Our target is a metalloregulator of the ArsR/SmtB transcription factor family, from Paracoccaceae, and our binder is an antibody Fv. Every structure here is computed, and every effect on binding is judged from those models rather than measured.

The target sequence is: MTANVPSSAPQGAFDPSGQGEALGRAVALLRALGHEGRLEILCNLIGGERNVSDLTQAVGTSQPAVSQQLMRLRAEGLVKSRRQGKMILYSIAQSEVVQIVSALRDAYCPTENGAC

The starting design is: VH: EVQLLESGGGLVQPGGSLRLSCAASGFTFSKYSMSWVRQAPGKGLEWVSAIWYPNDNTYYADSVKGRFTISRDNSKNTLYLQMNSLRDEDTAVYYCAKSYNPVSLNAFSDWGQGTLVTVSS VL: DIQMTQSPSSLSASVGDRVTITCQASQDILLILNWYQQRPGKAPKLLIFEATKLQTGVPSRFSGSGSGTDFTFTISSLQPEDIATYYCQQFYSTTATFGQGTKLEIK

The two are predicted to dock like this:
């Protein structure tokens, strides 16, 4: 996904604009989303906060597998967590993630006939 | 077309109980989260409770927690709200609402006409 | 609970005017904000979901914007049938909350 950019930066100069960093962050985000388990978790979090037990039941895999994917998503800054009593609640951390995931949901999981 | 039809409202004394029903059609009922939303006369909307697809976990507003119970019967396409220990402030029109899509509770895409509950001595 | 504060509580405008209603959340709710119209004596109707997306069949004069804590609902050219109370609503947490509503009247 690297742009072929012969002209965005002057020859022989540092490029302080950070355009390469922005593209790298976008690619990292897409790579984090490119996993069935992680994408399914994020789809369930669009509707609001969930604990790991709720997500496990919604995704239909084991709780350790869901917890592992939540750890990866949190490490990437895509989800966050908070305590409510003894429960840990997960939520999406970035508006961009909401936008991308809901676009994918709308394209591949139309509301007319239910879940994908 | 989605249709939601509430029933079971009426006049009840404080401390009494009432059970509301919402008959649903036009969508796969078991695949959607459902909510109850109420509106006291001349007041705004107040969310009351939700039952969440796929695991049927239930959620309640603090104002009704411990007194109200949401449930559903997927074989009858019917959502219920059992209301116990009713108070004057529970007087409202109660609406049944369907979530926008199966994976999200965040928006209420379809609403019933409401059923009036009046709690007074 | 996440509190939703709408402003103004009521307003009067003329047909053709641009109308703006704001909604503020007590914490960051990203884009998880919806707008409803309730005409007198009717059930609410979803207009906008996920802050900016128009529900099917909703006229394009309605729009939403914002993210985080501050959201705006706009009617670009007010029509007589837009007399209603408008509500914002979040379901970012495990409980949903509505704003107190904005009653819109036509002069």
């Amino acid at each position: 996904m690297t742009a072929n950019v012969p002209s965005s930066a002057p020859q022989g100069a540092f490029d302080p604009s950070g355009q390469g960093e922005a593209l790298g962050r976008a690619v990292a985000l897409l790579r984090a989303l490119g996993h069935e388990g992680r994408l399914e978790i994020l789809c369930n979090l669009i509707g609001g906060e969930r604990n790991v037990s709720d997500l496990t039941q919604a995704v239909g895999t084991s709780q350790p597998a869901v917890s592992q994917q939540l750890m990866r998503l949190r490490a990437e800054g895509l989800v966050k967590s908070r305590r409510q009593g003894k429960m840990i609640l997960y939520s999406i951390a970035q508006s961009e993630v909401v936008q991308i995931v809901s676009a994918l949901r709308d394209a591949y999981c139309p509301t007319e006939n239910g879940a994908c | 077309e989605v249709q939601l039809l509430e029933s079971g409202g009426g006049l009840v004394q404080p401390g009494g109980s009432l059970r509301l029903s919402c008959a649903a059609s036009g969508f796969t009922f078991s695949k959607y989260s459902m909510s109850w939303v109420r509106q006291a006369p001349g007041k705004g909307l107040e969310w009351v409770s939700a039952i969440w697809y796929p695991n049927d976990n239930t959620y309640y507003a603090d104002s009704v927690k411990g007194r109200f119970t949401i449930s559903r019967d997927n074989s009858k396409n019917t959502l219920y709200l059992q209301m116990n220990s009713l108070r004057d402030e529970d007087t409202a029109v109660y609406y049944c609402a369907k979530s926008y899509n199966p994976v999200s509770l965040n928006a209420f895409s379809d609403w019933g006409q409401g059923t009036l509950v009046t709690v007074s001595s | 609970d996440i509190q939703m504060t709408q402003s103004p509580s009521s307003l009067s405008a003329s047909v053709g005017d641009r109308v703006t209603i704001t909604c503020q959340a007590s914490q960051d709710i990203l884009l998880i904000l919806n707008w409803y119209q309730q005409r007198p004596g009717k059930a609410p109707k979803l207009l906008i979901f996920e802050a900016t997306k128009l529900q099917t069949g909703v006229p394009s004069r309605f729009s939403g914007s914002g993210s985080g804590t501050d959201f705006t609902f706009t009617i670009s050219s007010l029509q007589p049938e837009d007399i209603a109370t408008y509500y914002c609503q979040q379901f970012y947490s495990t409980t949903a909350t509505f704003g107190q509503g904005t009653k819109l009247e036509i002069k």

Numbering runs sequentially along each chain. H: and L: mark the binder's heavy and light chains, and residues without a prefix belong to the target.

At the start, CDR-H2 sits against the helix carrying D54, which hydrogen-bonds with H:N55, H:N57 and H:Y59. In CDR-L1, L:L30 and L:L31 cover the stretch from I92 to Q99. Farther along the target, CDR-L2 meets S102, R105 and D106, while L:Y92 in CDR-L3 pairs backbone to backbone with E49. We compare each variant with the parent sequence, meaning the best design so far.

Could H:N57D, H:Y100I and L:T94K together give the binder a tighter hold on the target? No, the predicted hold is looser. H:N57 hydrogen-bonds to D54, whereas aspartate sets one negative charge beside another. L:K94 trades packing on L89 for a salt bridge to D54, H:Y32 picks up E112, and H:100 has no steady partner either way. Repulsion is a plausible culprit, though we cannot separate the substitutions.

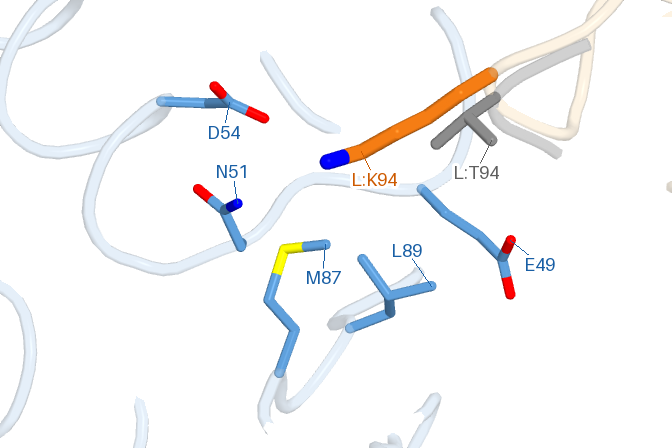
L:T94K near E49, D54 and L89, with the old side chain gray, the new one orange and target residues blue. Throughout, dashed lines are the polar contacts of just the one model drawn; the text follows the consensus of the predictions, so the two can differ.

Is predicted binding lower or higher after H:S104A? Neither; it is essentially the same. The serine in CDR-H3 only grazes G47, and the alanine rests against R105. Such a small nonpolar contact apparently adds little, so we keep the serine.

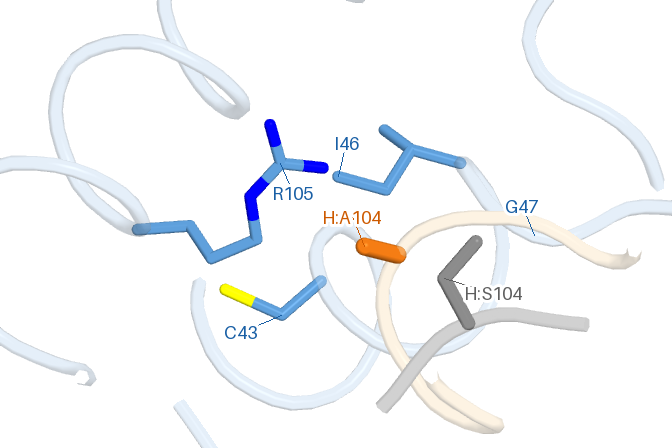
H:S104A with I46, G47 and R105.

What is your view: do H:S104D, L:L30D and L:L31I make the binder stick better? No, predicted binding is far worse, and the model cannot place the binder reliably. The parent's leucines cover I92 through Q99, including the nonpolar V98, and burying a carboxylate there could be costly. Without a trustworthy structure, though, the reshaped L:31 or the new acid near G47 could also be responsible.

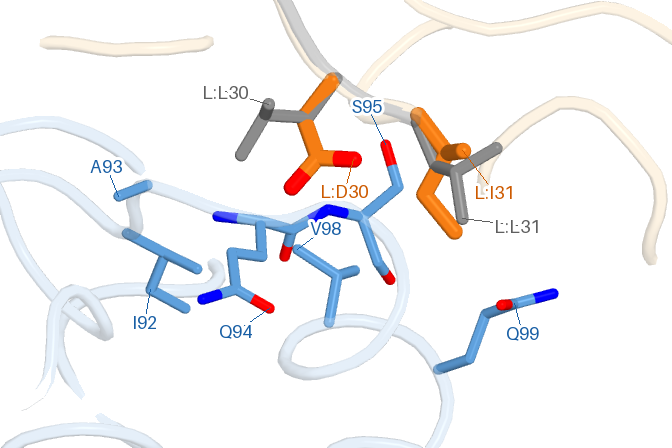
L:L30D and L:L31I laid onto the parent's pose, beside I92, S95, V98 and Q99.

Does H:Y100K weaken binding? No, it looks unaffected in the model. Neither tyrosine nor lysine at this CDR-H3 position holds on to the target. Nearby, H:L105 gains packing on I46 and H:N106 a hydrogen bond to the G47 backbone, but with no net benefit, so the parent stands.

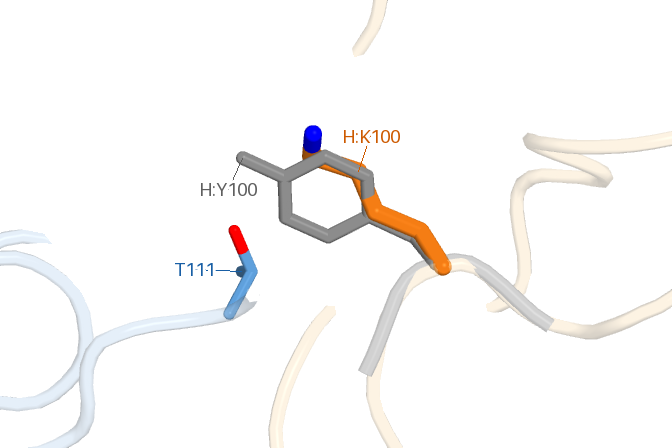
H:Y100K with T111.

Hypothetically, would H:W52S make this binder worse or better? Better, by prediction. The tryptophan lies against R50 and D54, while the serine hardly reaches D54. Around it, however, the H:Y53 backbone now hydrogen-bonds to R50, H:N55 bonds to the S53 backbone, and H:P54 shifts from A58 onto D54. The light-chain leucines lose touch with A93 and S95. Removing the bulky ring probably lets CDR-H2 settle better against this polar helix. H:W52S enters the parent sequence.

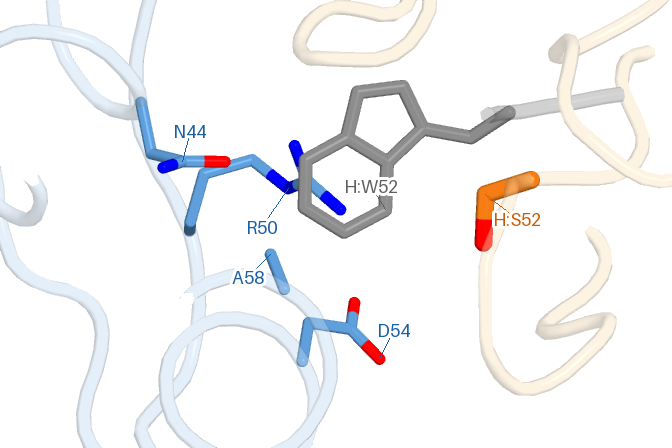
H:W52S with R50, D54 and A58.

Could H:Y32K, L:F49Y and L:K53D tighten the hold? No, the computed hold is far looser, with no dependable binding arrangement. In the parent, H:Y32 hydrogen-bonds to the E112 backbone, framework residue L:F49 brushes R105, and L:K53 lies near R105 while forming a salt bridge with D106. An aspartate might suit R105, but it would face D106 with a like charge. That is one possible cause among these substitutions.

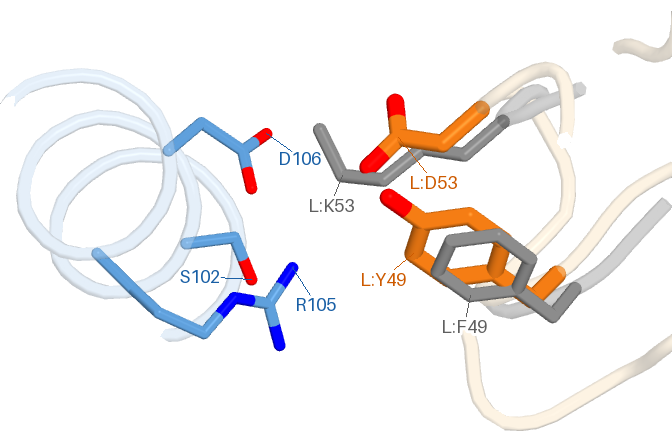
L:K53D and L:F49Y with S102, R105 and D106.

Does H:Y100S lower or raise the predicted binding? Neither; it stays about level. The tyrosine has no stable contact to lose, and the serine only skims N113. Shrinking a side chain seems to cost little when the interface does not lean on it. The parent is unchanged.

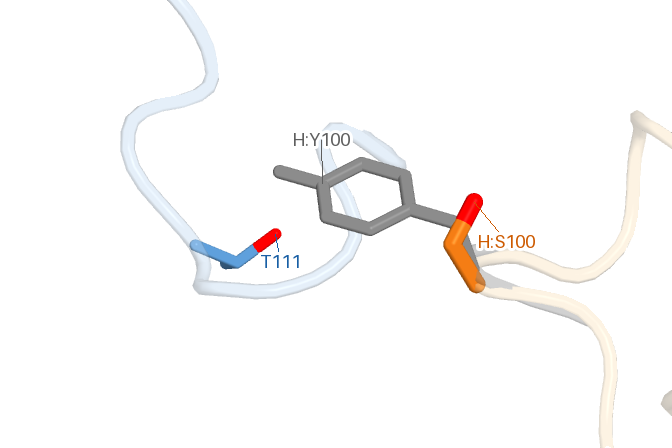
H:Y100S with T111.

Would you expect L:I32F to make the binder stick better? Yes, predicted binding improves greatly. The isoleucine in CDR-L1 touches G47, whereas the phenylalanine reaches I46, G48 and V98. Glycines leave the backbone exposed, and a flat ring can lie over it while meeting the nonpolar side chains alongside, which likely explains the gain.

The rest of the interface adjusts too. H:S52 now hydrogen-bonds to D54 and H:N57 to S53, H:N55 exchanges earlier bonds to those residues for a backbone bond to D54, and L:Y92 loses its packing against E49. We carry L:I32F forward.

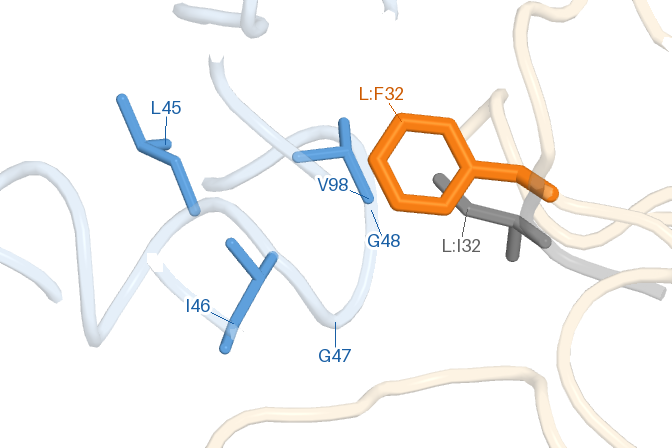
L:I32F with I46, G47, G48 and V98.

Does L:L30W weaken binding? Yes, the prediction is that it does. The leucine nestles against I92, A93, Q94 and S95. Tryptophan keeps most of that packing and hydrogen-bonds to the I92 backbone, as L:Y92 now does too. These contacts do not explain the loss, although the large, rigid ring may fit this turn less comfortably. The leucine stays.

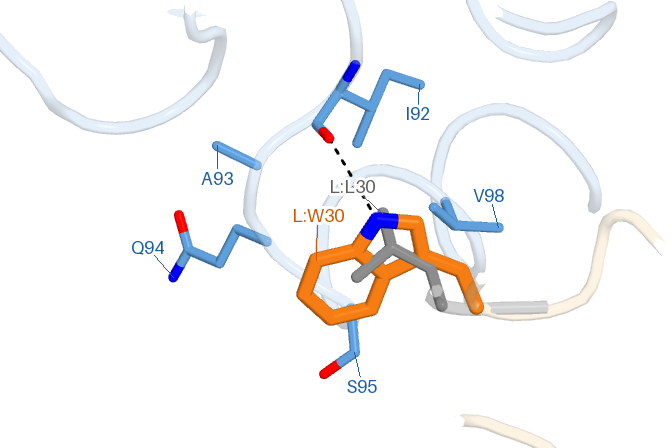
L:L30W with I92, A93, Q94 and S95.

Suppose we make H:Y100R: is the binder worse or better? Neither, according to the model. Even the long, charged arginine finds no lasting partner, just as tyrosine finds none. This position seems to contribute little to the interface, and we leave it alone.

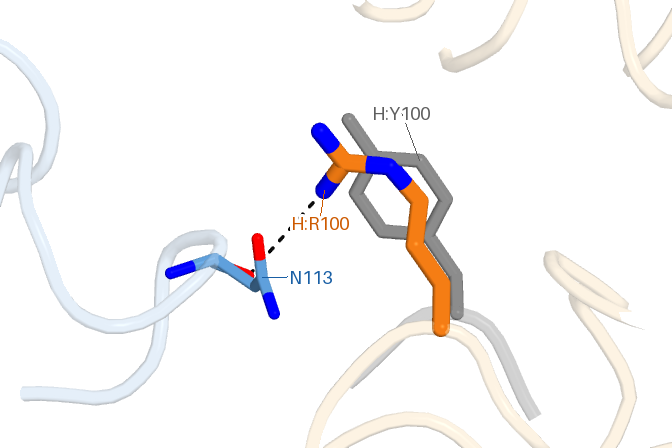
H:Y100R with N113.

Could H:V103Y give a tighter hold? No, the predicted hold stays similar. The valine in CDR-H3 sits against N44 and hydrogen-bonds through its backbone to R50. Tyrosine preserves both, extends to C43 and A115, and bonds to the backbone of C116. Those last residues form the very end of the target, which may be too mobile to offer much grip. We keep the valine.

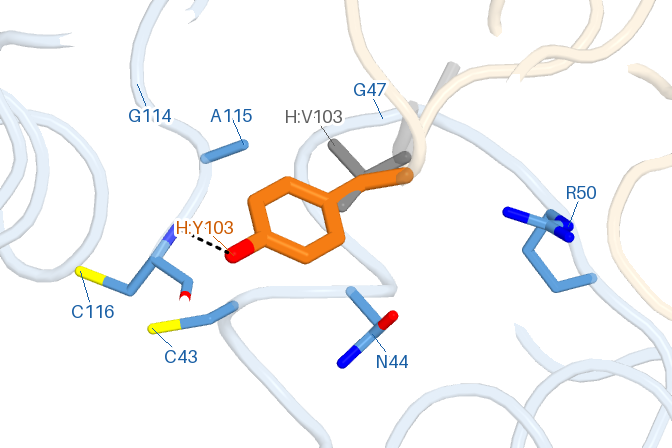
H:V103Y with C43, N44, R50, A115 and C116.

Is binding lower or higher with H:S52K, H:P54Y and L:Y92N? Far lower by prediction, and no reliable placement emerges. In the parent, H:S52 hydrogen-bonds to D54, H:P54 rests on D54 and Q57, and L:Y92 bonds to K80, S91 and the E49 backbone. Lysine could complement D54, but it and the tyrosine add bulk to a close-fitting loop, while asparagine lacks the reach of L:Y92. Any of these could contribute.

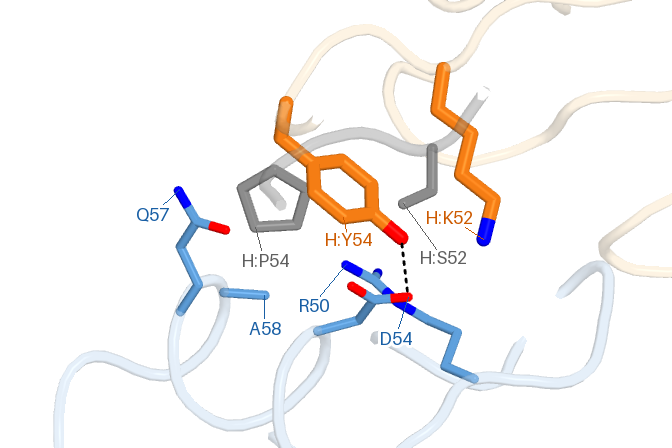
H:P54Y and H:S52K with R50, D54, Q57 and A58.

What do you think: does H:N101D help the binder stick? No, modelled binding stays roughly where it was. The asparagine in CDR-H3 has only a glancing contact with E112, while the aspartate lies against R105 and forms a salt bridge. The charges match, but separating them from water may cancel the reward. The parent stays as it is.

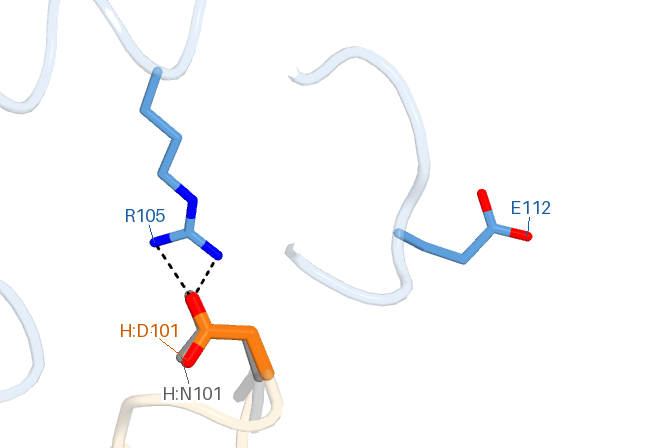
H:N101D with R105 and E112.

Does L:L30N weaken predicted binding? Yes, it does. Asparagine touches S95 and hydrogen-bonds to its backbone, but gives up the leucine's packing on I92, A93 and Q94. L:L31 also loses V98, though L:S93 gains a hydrogen bond to R82. Since both a larger ring and a polar amide fare worse, this spot seems to prefer a medium-sized nonpolar side chain, and we retain leucine.

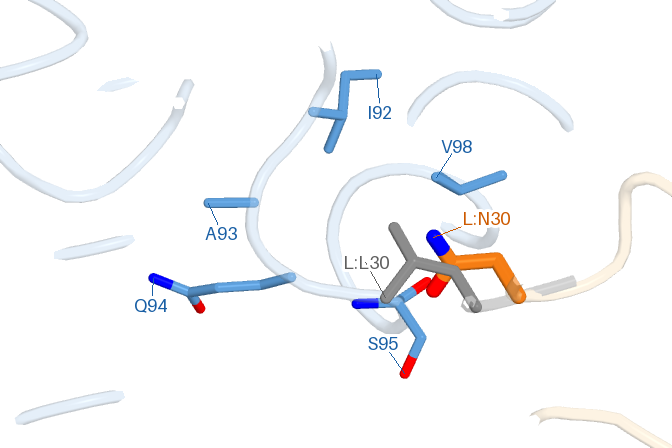
L:L30N with I92, A93, Q94 and S95.

Would H:N101D, L:F91Y and L:T94V together make the binder worse or better? Better, in the model. H:D101 again bridges to R105. In CDR-L3, L:Y91 lies on G47 as the phenylalanine does, and L:V94 keeps the threonine's backbone bond to E49 and its packing on E49 and L89. Elsewhere, L:L31 regains S95, L:E50 meets V98, and H:S104 leaves G47.

Valine swaps a hydroxyl for a methyl, which may suit the nonpolar L89. Because H:N101D alone changes little, the light-chain substitutions probably matter, by themselves or together with it, but we cannot credit any one. All three are kept.

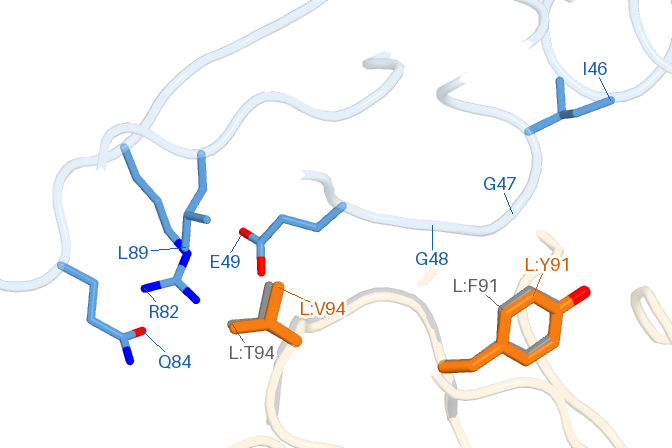
L:T94V and L:F91Y with G47, E49 and L89.

The best design therefore carries H:W52S, H:N101D, L:I32F, L:F91Y and L:T94V. It is predicted to bind far better than the starting design, with a confidently modelled interface.

Its sequence is: VH: EVQLLESGGGLVQPGGSLRLSCAASGFTFSKYSMSWVRQAPGKGLEWVSAISYPNDNTYYADSVKGRFTISRDNSKNTLYLQMNSLRDEDTAVYYCAKSYDPVSLNAFSDWGQGTLVTVSS VL: DIQMTQSPSSLSASVGDRVTITCQASQDILLFLNWYQQRPGKAPKLLIFEATKLQTGVPSRFSGSGSGTDFTFTISSLQPEDIATYYCQQYYSVTATFGQGTKLEIK

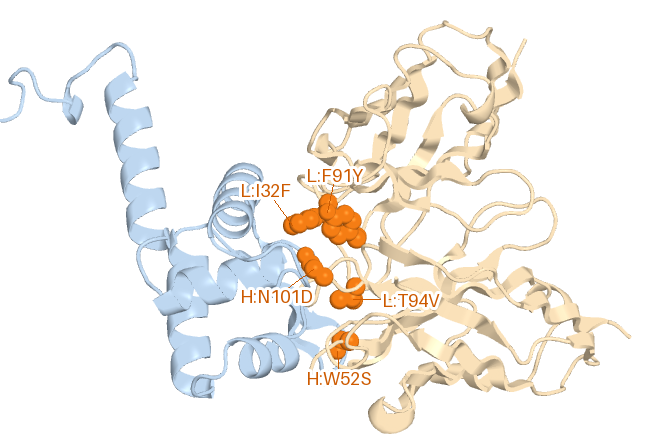
The final complex, with the target pale blue, the binder pale orange and side chains that differ from the start as orange spheres.

So what does this target want from a binder? The predictions favor an aromatic ring at L:32 over I46, the glycine loop and V98, with leucine at L:30 and L:31 covering I92 through Q99. Around S53 and D54, they favor a small residue at H:52, with neutral hydrogen-bonding partners at H:55 and H:57. The best model also has tyrosine at L:92 reaching K80 and S91, backbone bonds from CDR-L3 to E49, and valine at L:94 against L89. Its charges are complementary, with L:K53 facing D106 and H:D101 facing R105, although the latter brings no gain alone.

The predictions argue against tryptophan at H:52 and against tryptophan or asparagine at L:30. Less certainly, since the evidence comes from combined substitutions, they discourage acids facing D54 or D106 and added bulk in CDR-H2. They show little to gain from varying H:100 or reaching for the target's tail.